# Nanobody swaps against a GNAT family acetyltransferase

Our target is a GNAT family acetyltransferase from Lachnospiraceae.

Target sequence: MVQRKDLLHLSFYEKSPYLGSDGPLRYRIEKSEEGEDDAKKKVMKVTIWPGPFSFDKTPEEKMSSVNFEFKEEALDEIAKWISEKSSEMKES

Starting nanobody, numbered sequentially along the chain: DVQLQASGGGSVQAGGSLRLSCVASQNLGNNYFGGWYRQVPGSQRERVALIFLDYTHYAGSVEGRFTISRDNAKNSIYLQMNNLKPEDSAVYYCRASHEGEYWGQGTQVTVSS

A model of the two together, with the target as the first chain:
């Protein structure tokens, strides 16, 4: 289970991605952009995959990503979302 | 809005096999959580199998007998059920979870002694 306190403050993500795991689920949280040209905006890109390899060794087609708003409140949503997906991978 | 259509149920004698299919109304890509659930009247719906990317997981009662798979070109999730037992009789529902959650209408599986 991933709780909000397991994730870092927003300022960390301005400079660096964060890597973690929850049971069978691995995740990476990073600043990214969506949109084109003048409509580009910062987002928080959350990537999840089942492993067994690290992010750098896992092909993109074997990972799943979702964007959240780049703001402190989104980190609460991200923690809940990651925990939800980890729970789905575990036996019900 | 995604719609799922489940099919492939039917009646079979114990020891037999069935293959369930679940077709999505649009392409969900490779990145969704797919699953099969089953329910008998008066009981809660239980998860039978899960697939997410290369990851699969099965309920203990069906492990070794059931296989979940998918064919993304056909927007389909499958459940191969081998060595069926009377206790496998249920309505089977497929589920896909992406950003939303979608359920098929169910297909009846009846296994007689």
């Amino acid at each position: 289970m991933v709780q909000r306190k397991d994730l870092l403050h927003l300022s960390f993500y301005e400079k660096s991605p964060y890597l973690g795991s929850d049971g069978p689920l691995r995740y990476r949280i990073e600043k990214s952009e969506e949109g084109e040209d003048d409509a580009k905006k910062k987002v928080m890109k959350v990537t999840i995959w089942p492993g067994p390899f690290s992010f750098d060794k896992t092909p993109e087609e074997k990972m799943s990503s979702v964007n959240f708003e780049f703001k402190e409140e989104a980190l609460d949503e991200i923690a809940k979302w990651i925990s939800e997906k980890s729970s789905e991978m575990k036996e019900s | 809005d995604v719609q799922l259509q489940a099919s492939g149920g039917g009646s079979v004698q114990a020891g037999g096999s069935l293959r369930l299919s679940c077709v999505a109304s649009q392409n969900l890509g490779n990145n969704y959580f797919g699953g099969w659930y089953r329910q008998v009247p008066g009981s809660q719906r239980e998860r039978v199998a899960l697939i997410f990317l290369d990851y699969t997981h099965y309920a203990g009662s069906v492990e070794g007998r059931f296989t979940i798979s998918r064919d993304n070109a056909k927007n389909s999730i499958y459940l191969q059920m081998n060595n069926l037992k009377p206790e496998d009789s249920a309505v089977y529902y497929c589920r896909a979870s992406h950003e939303g959650e979608y359920w098929g209408q169910g297909t009846q599986v009846t296994v007689s002694s």

Every structure here is computed rather than measured, and every binding outcome is a prediction from a modelled interface.

## N to D at position 30

The variant with N to D at position 30 is a drop, predicted to bind worse than its parent, the best design so far. The binder's N30, in CDR1, only grazes target E61, and with aspartate the binder has no reliable placement. Repulsion between neighboring acids is a plausible cause.

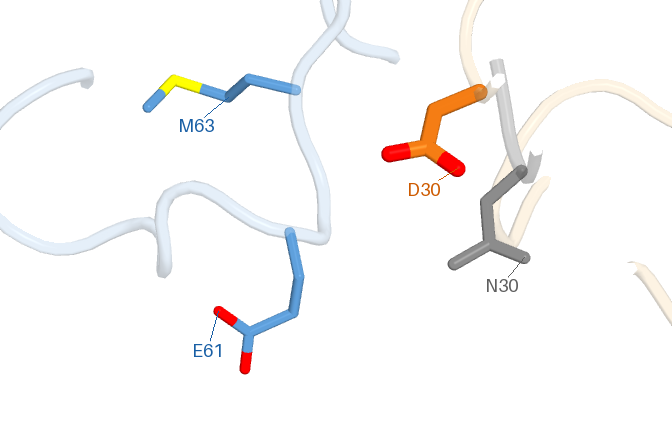
N to D at position 30 near target E61 and M63, with the old side chain gray, the new one orange and target residues blue. The close-ups each come from a single predicted structure, whose polar contacts are dashed; a bond that most other predictions lack is treated as absent in the text.

## S to I at position 97

Computing S to I at position 97 against the parent gives a strongly negative outcome for binding. This CDR3 serine brushes the target's helical K85 and E88. With isoleucine, docking becomes uncertain, perhaps because a branched hydrocarbon crowds those charged residues.

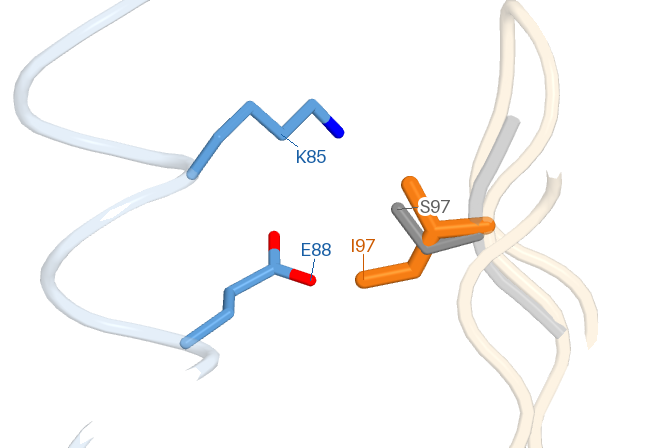
S to I at position 97, laid onto the parent's pose, with target K85 and E88.

## F to L at position 52, L to Q at position 53

With both CDR2 swaps, the complex is predicted to hold far less tightly than the parent's. The binder's F52 rests against target I48, S64 and M89, and its L53 against P50, K62 and M63. The variant finds no dependable pose. Losing a ring and adding polarity could each weaken this largely nonpolar contact.

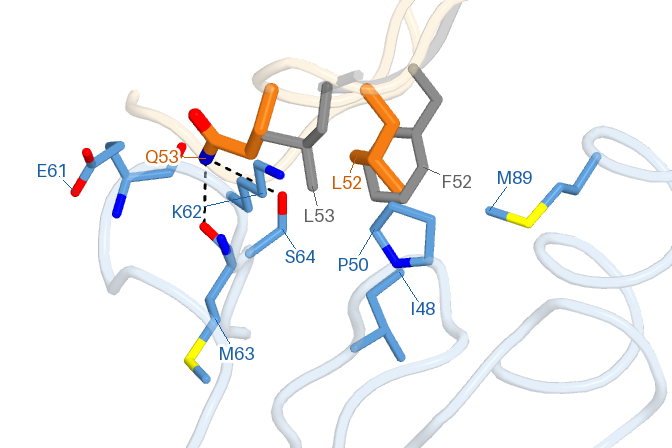
F to L at position 52 and L to Q at position 53, with target I48, P50, K62, M63, S64 and M89.

## A to F at position 59

For A to F at position 59, the predicted effect on binding is very unfavorable. This CDR2 alanine makes no lasting contact with the target, yet phenylalanine leaves the complex poorly defined. The contacts do not explain why.

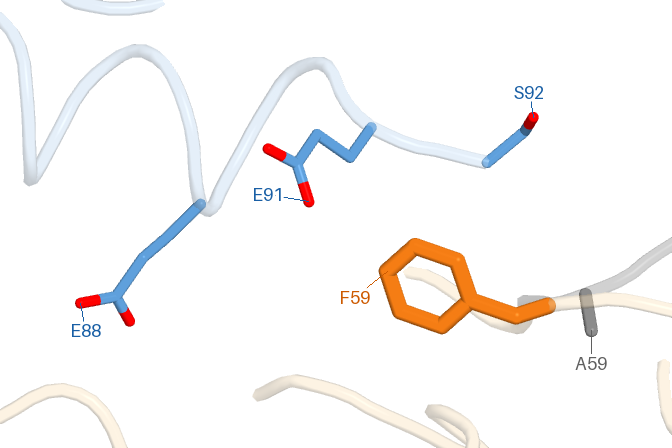
A to F at position 59, with target E88, E91 and S92.

## F to L at position 33, F to Y at position 52

The predicted binding verdict on this pair is much worsened. The binder's F33, in CDR1, lies against target K85, E88 and M89, and F52 shares that methionine. The variant has no trustworthy placement. Either the missing ring at 33 or the added hydroxyl at 52 might disturb the fit.

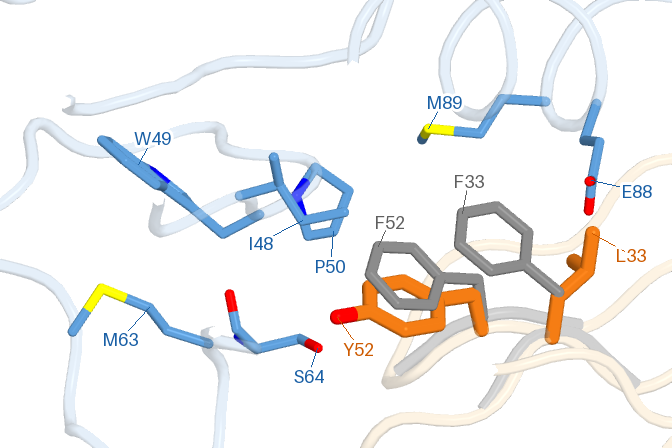
F to L at position 33 and F to Y at position 52, laid onto the parent's pose, with target I48, S64, E88 and M89.

## F to M at position 52, H to T at position 98

This variant is a drop, expected to bind far worse. A flexible chain replaces the binder's ring against target I48, S64 and M89, while CDR3 loses a histidine that skims target K85. No settled pose emerges. We might suspect position 52, but it never changes alone.

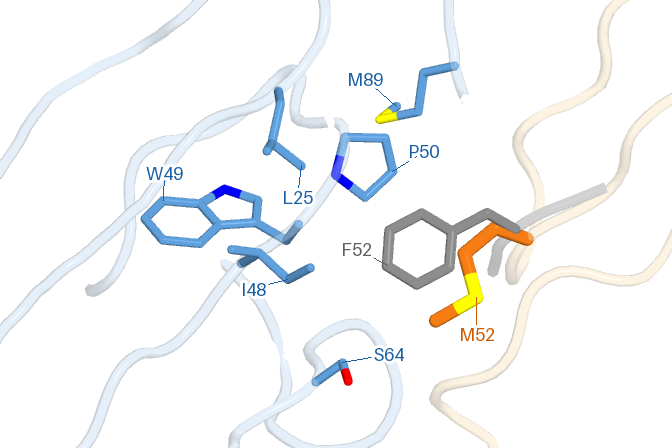
F to M at position 52, laid onto the parent's pose, with target I48, W49, P50, S64 and M89.

## L to D at position 50

Computed against the parent, L to D at position 50 is strongly negative for binding. The CDR2 leucine sits against target M89, and with aspartate the docking is unresolved. Burying a charge beside methionine probably costs hydration and offers little in return.

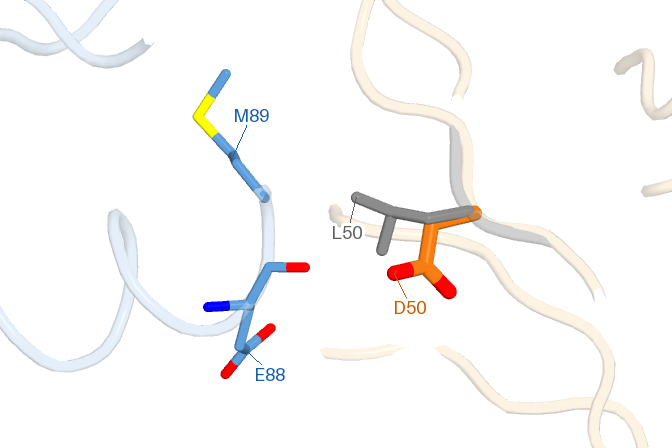
L to D at position 50, laid onto the parent's pose, with target E88 and M89.

## F to I at position 33, D to G at position 54

This variant's complex is predicted to be much looser than the parent's. The swaps remove the binder's ring against target K85, E88 and M89, along with its CDR2 salt bridge to target K62. The binder's placement becomes doubtful, and either loss could be responsible.

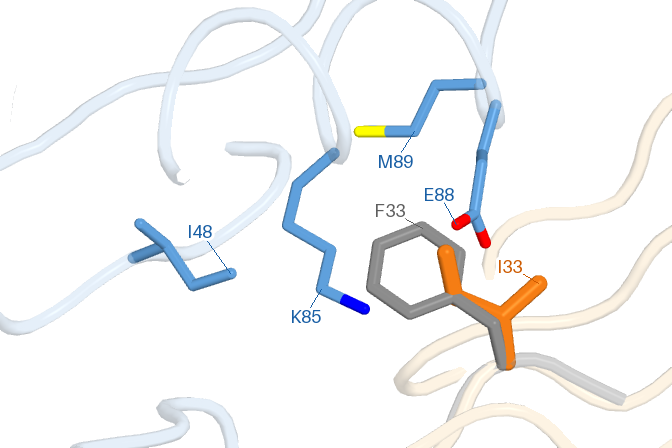
F to I at position 33, laid onto the parent's pose, with target I48, K85, E88 and M89.

## A to V at position 59

For A to V at position 59, the predicted effect is roughly neutral. Neither residue keeps steady contact with the target. This binder position seems to accommodate a little extra bulk, though not the earlier phenylalanine.

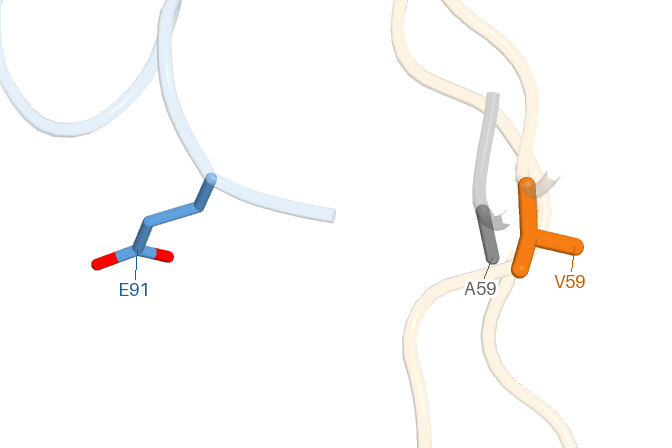
A to V at position 59, with target E91.

## E to L at position 99

With E to L at position 99, the predicted binding verdict is improved, and this variant becomes the parent. The CDR3 glutamate hardly reaches target V66, whereas leucine nestles against V66, F68 and W81, a hydrophobic patch that should suit it better than a charge.

Elsewhere, the binder's F52 gains contact with target W49, and its H98 backbone hydrogen-bonds to target W81. The binder's N31 loses its packing against target S64.

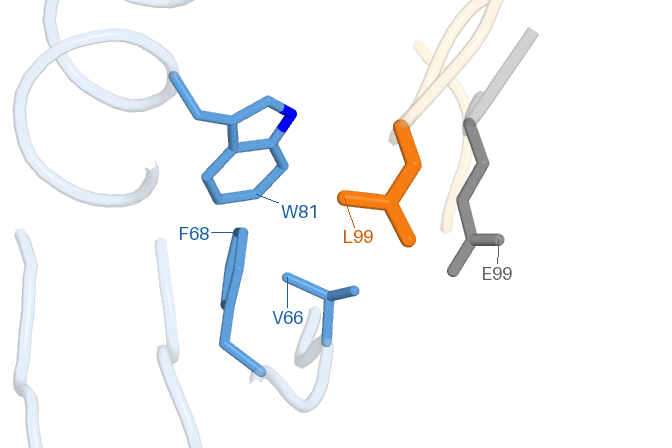
E to L at position 99, with target V66, F68 and W81.

## S to N at position 97

The variant with S to N at position 97 is a drop, predicted to bind far worse. In this parent, the serine hydrogen-bonds to target K85 and E88. Asparagine is polar too, yet it leaves the pose uncertain. Taken with isoleucine, this suggests that space is tight.

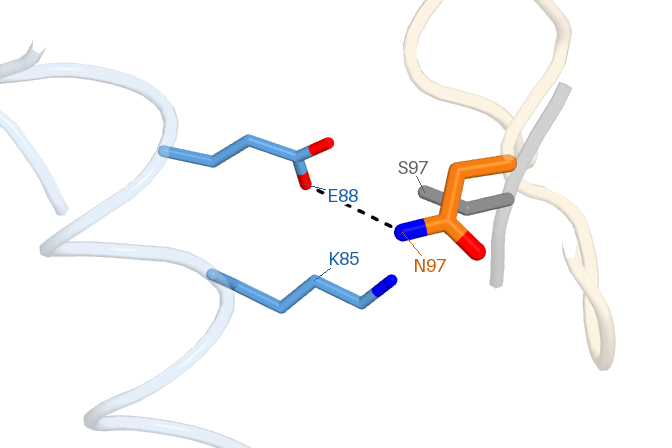
S to N at position 97, with target K85 and E88.

## N to D at position 31

Computing N to D at position 31 gives a positive outcome for binding, so we carry it forward. The CDR1 aspartate keeps asparagine's hydrogen bond to target S64 and also presses against that serine.

The binder's L50, Y55 and H98 gain contacts with target E88, P24 and S64, respectively. Its N30 loses hydrogen bonds to the backbone of target E61 and M63, and its F33 leaves target E88. The benefit may come from this wider resettling.

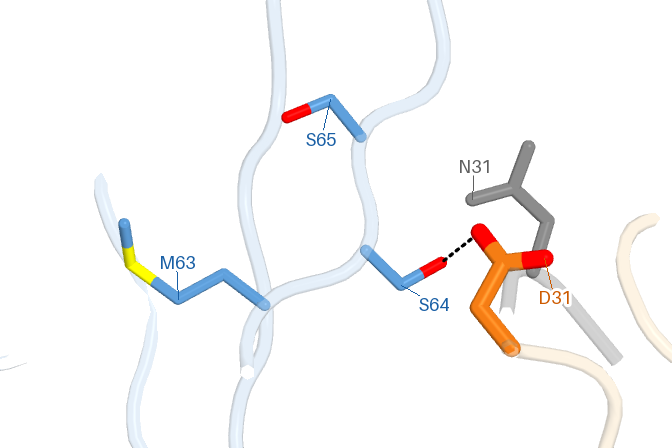
N to D at position 31, with target M63, S64 and S65.

## L to W at position 99

With L to W at position 99, the complex is predicted to hold less tightly than the parent's. Leucine meets target V66, F68 and W81, while tryptophan keeps only V66. The binder's F33 trades target I48 for E88, its L50 loses E88, and its F52 loses W49. The larger ring system seems to fit poorly and shift the interface.

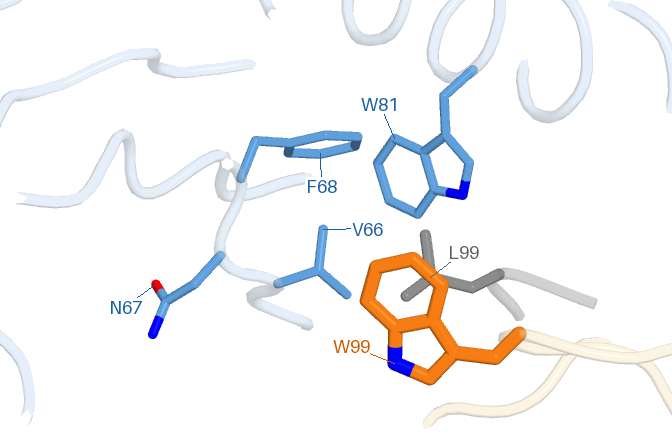
L to W at position 99, with target V66, N67, F68 and W81.

## D to V at position 54

For D to V at position 54, the predicted effect is very unfavorable. In this parent, the aspartate only skims target P50 and K62, and valine skims P50 and G51. Small gains and losses elsewhere do not explain so large a fall. Aspartate may supply attraction to the target's lysine, or help shape CDR2.

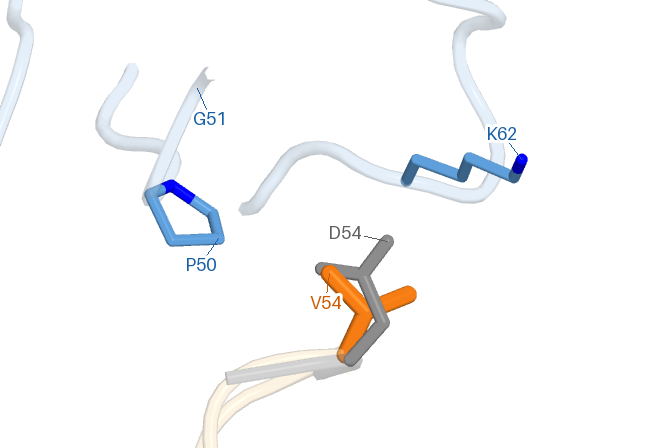
D to V at position 54, with target P50, G51 and K62.

## D to N at position 31, H to V at position 57

The predicted binding verdict on this pair is improved, giving us a new parent. The binder's restored N31 hydrogen-bonds to target S64 and the S65 backbone. In CDR2, valine gives up histidine's hydrogen bond to the target's E91 backbone, but stays against E91 and reaches M89.

The binder's N30, R47 and L53 gain contacts with target E61, K90 and W49, respectively, while its H98 loses the bond to target S64. This design differs from the earlier L99 parent only by V57 and is predicted to bind better, which supports valine, probably through its nonpolar contact with methionine.

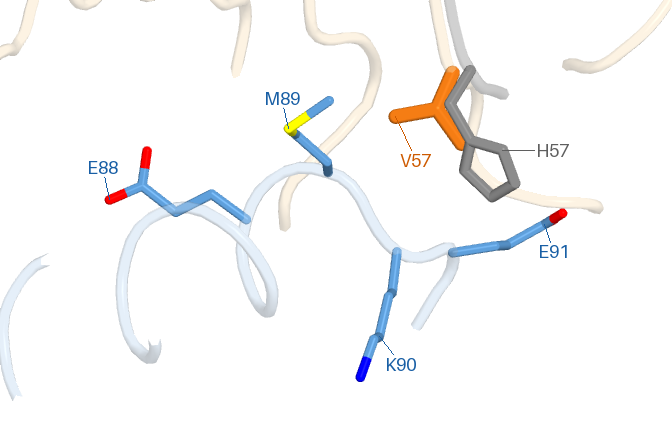
H to V at position 57, with target E88, M89, K90 and E91.

## H to N at position 98

The variant with H to N at position 98 shows no clear gain or loss in predicted binding, so histidine stays. Both residues hydrogen-bond to target W81 and K85 through the binder's backbone, which likely explains why the side chain can change.

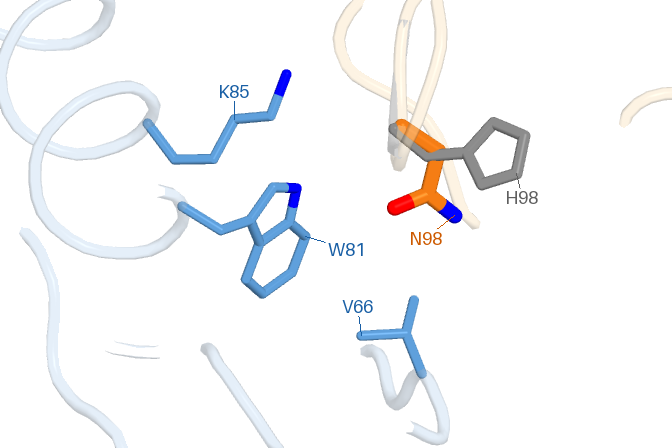
H to N at position 98, with target V66, W81 and K85.

## S to N at position 97

Computed against the current parent, S to N at position 97 is again strongly negative for binding. Serine hydrogen-bonds to target K85, whereas asparagine bonds to E88. The binder's N31 loses its bond to target S64, its F33 trades I48 for E88, and its F52 loses W49. A larger residue here appears to push the binder out of register.

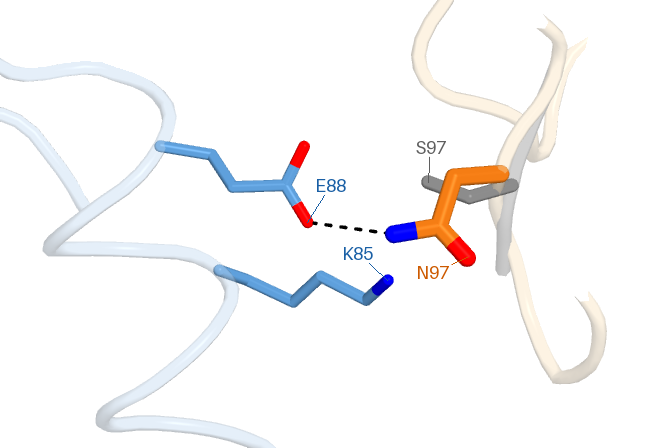
S to N at position 97, with target K85 and E88.

## Y to R at position 55, L to F at position 99

This variant's complex is predicted to be far weaker than the parent's. In CDR2, arginine keeps tyrosine's contacts with target P50 and M89, but loses P24 and the hydrogen bond to the M89 backbone. Phenylalanine, like leucine, meets target V66, F68 and W81.

The binder's F33 gains target E88, and its E63 no longer sits close to the like-charged target E91. The losses point toward position 55, although the swaps are not separated.

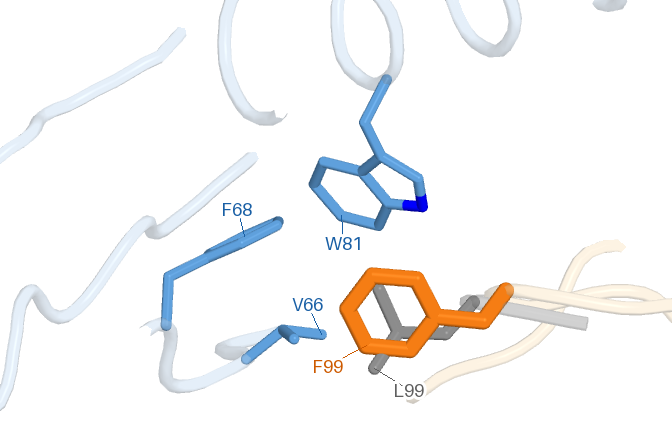
L to F at position 99, with target V66, F68 and W81.

## What this target wants

Our best design carries H to V at position 57 and E to L at position 99. Its modelled interface is confident, and it is predicted to bind far better than the start.

Final nanobody: DVQLQASGGGSVQAGGSLRLSCVASQNLGNNYFGGWYRQVPGSQRERVALIFLDYTVYAGSVEGRFTISRDNAKNSIYLQMNNLKPEDSAVYYCRASHLGEYWGQGTQVTVSS

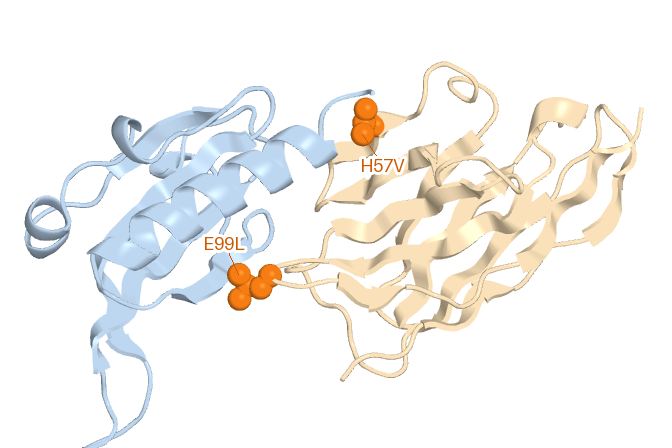
The final complex, with the target pale blue, the binder pale orange and side chains that differ from the start as orange spheres.

The predictions favor a hydrophobic center around target M89, formed by the binder's F33, L50, F52, Y55 and V57, with L53 alongside at target W49 and P50. The aromatics look worth keeping, though they change only in paired swaps. On the target's V66, F68 and W81 patch, leucine at binder position 99 is favored over glutamate or tryptophan.

Around that center, the models favor precise polar contacts. The binder's small S97 bonds to target K85, its R95 forms a salt bridge with E88, and its framework R47 reaches the backbone of E88 and K90. Binder position 31 accepts asparagine or aspartate beside target S64, and position 98 accepts histidine or asparagine.

Finally, the predictions argue against aspartate at binder positions 30 and 50, extra bulk at 97 and phenylalanine at 59. They also favor keeping the binder's D54, even though its direct contact with the target is faint.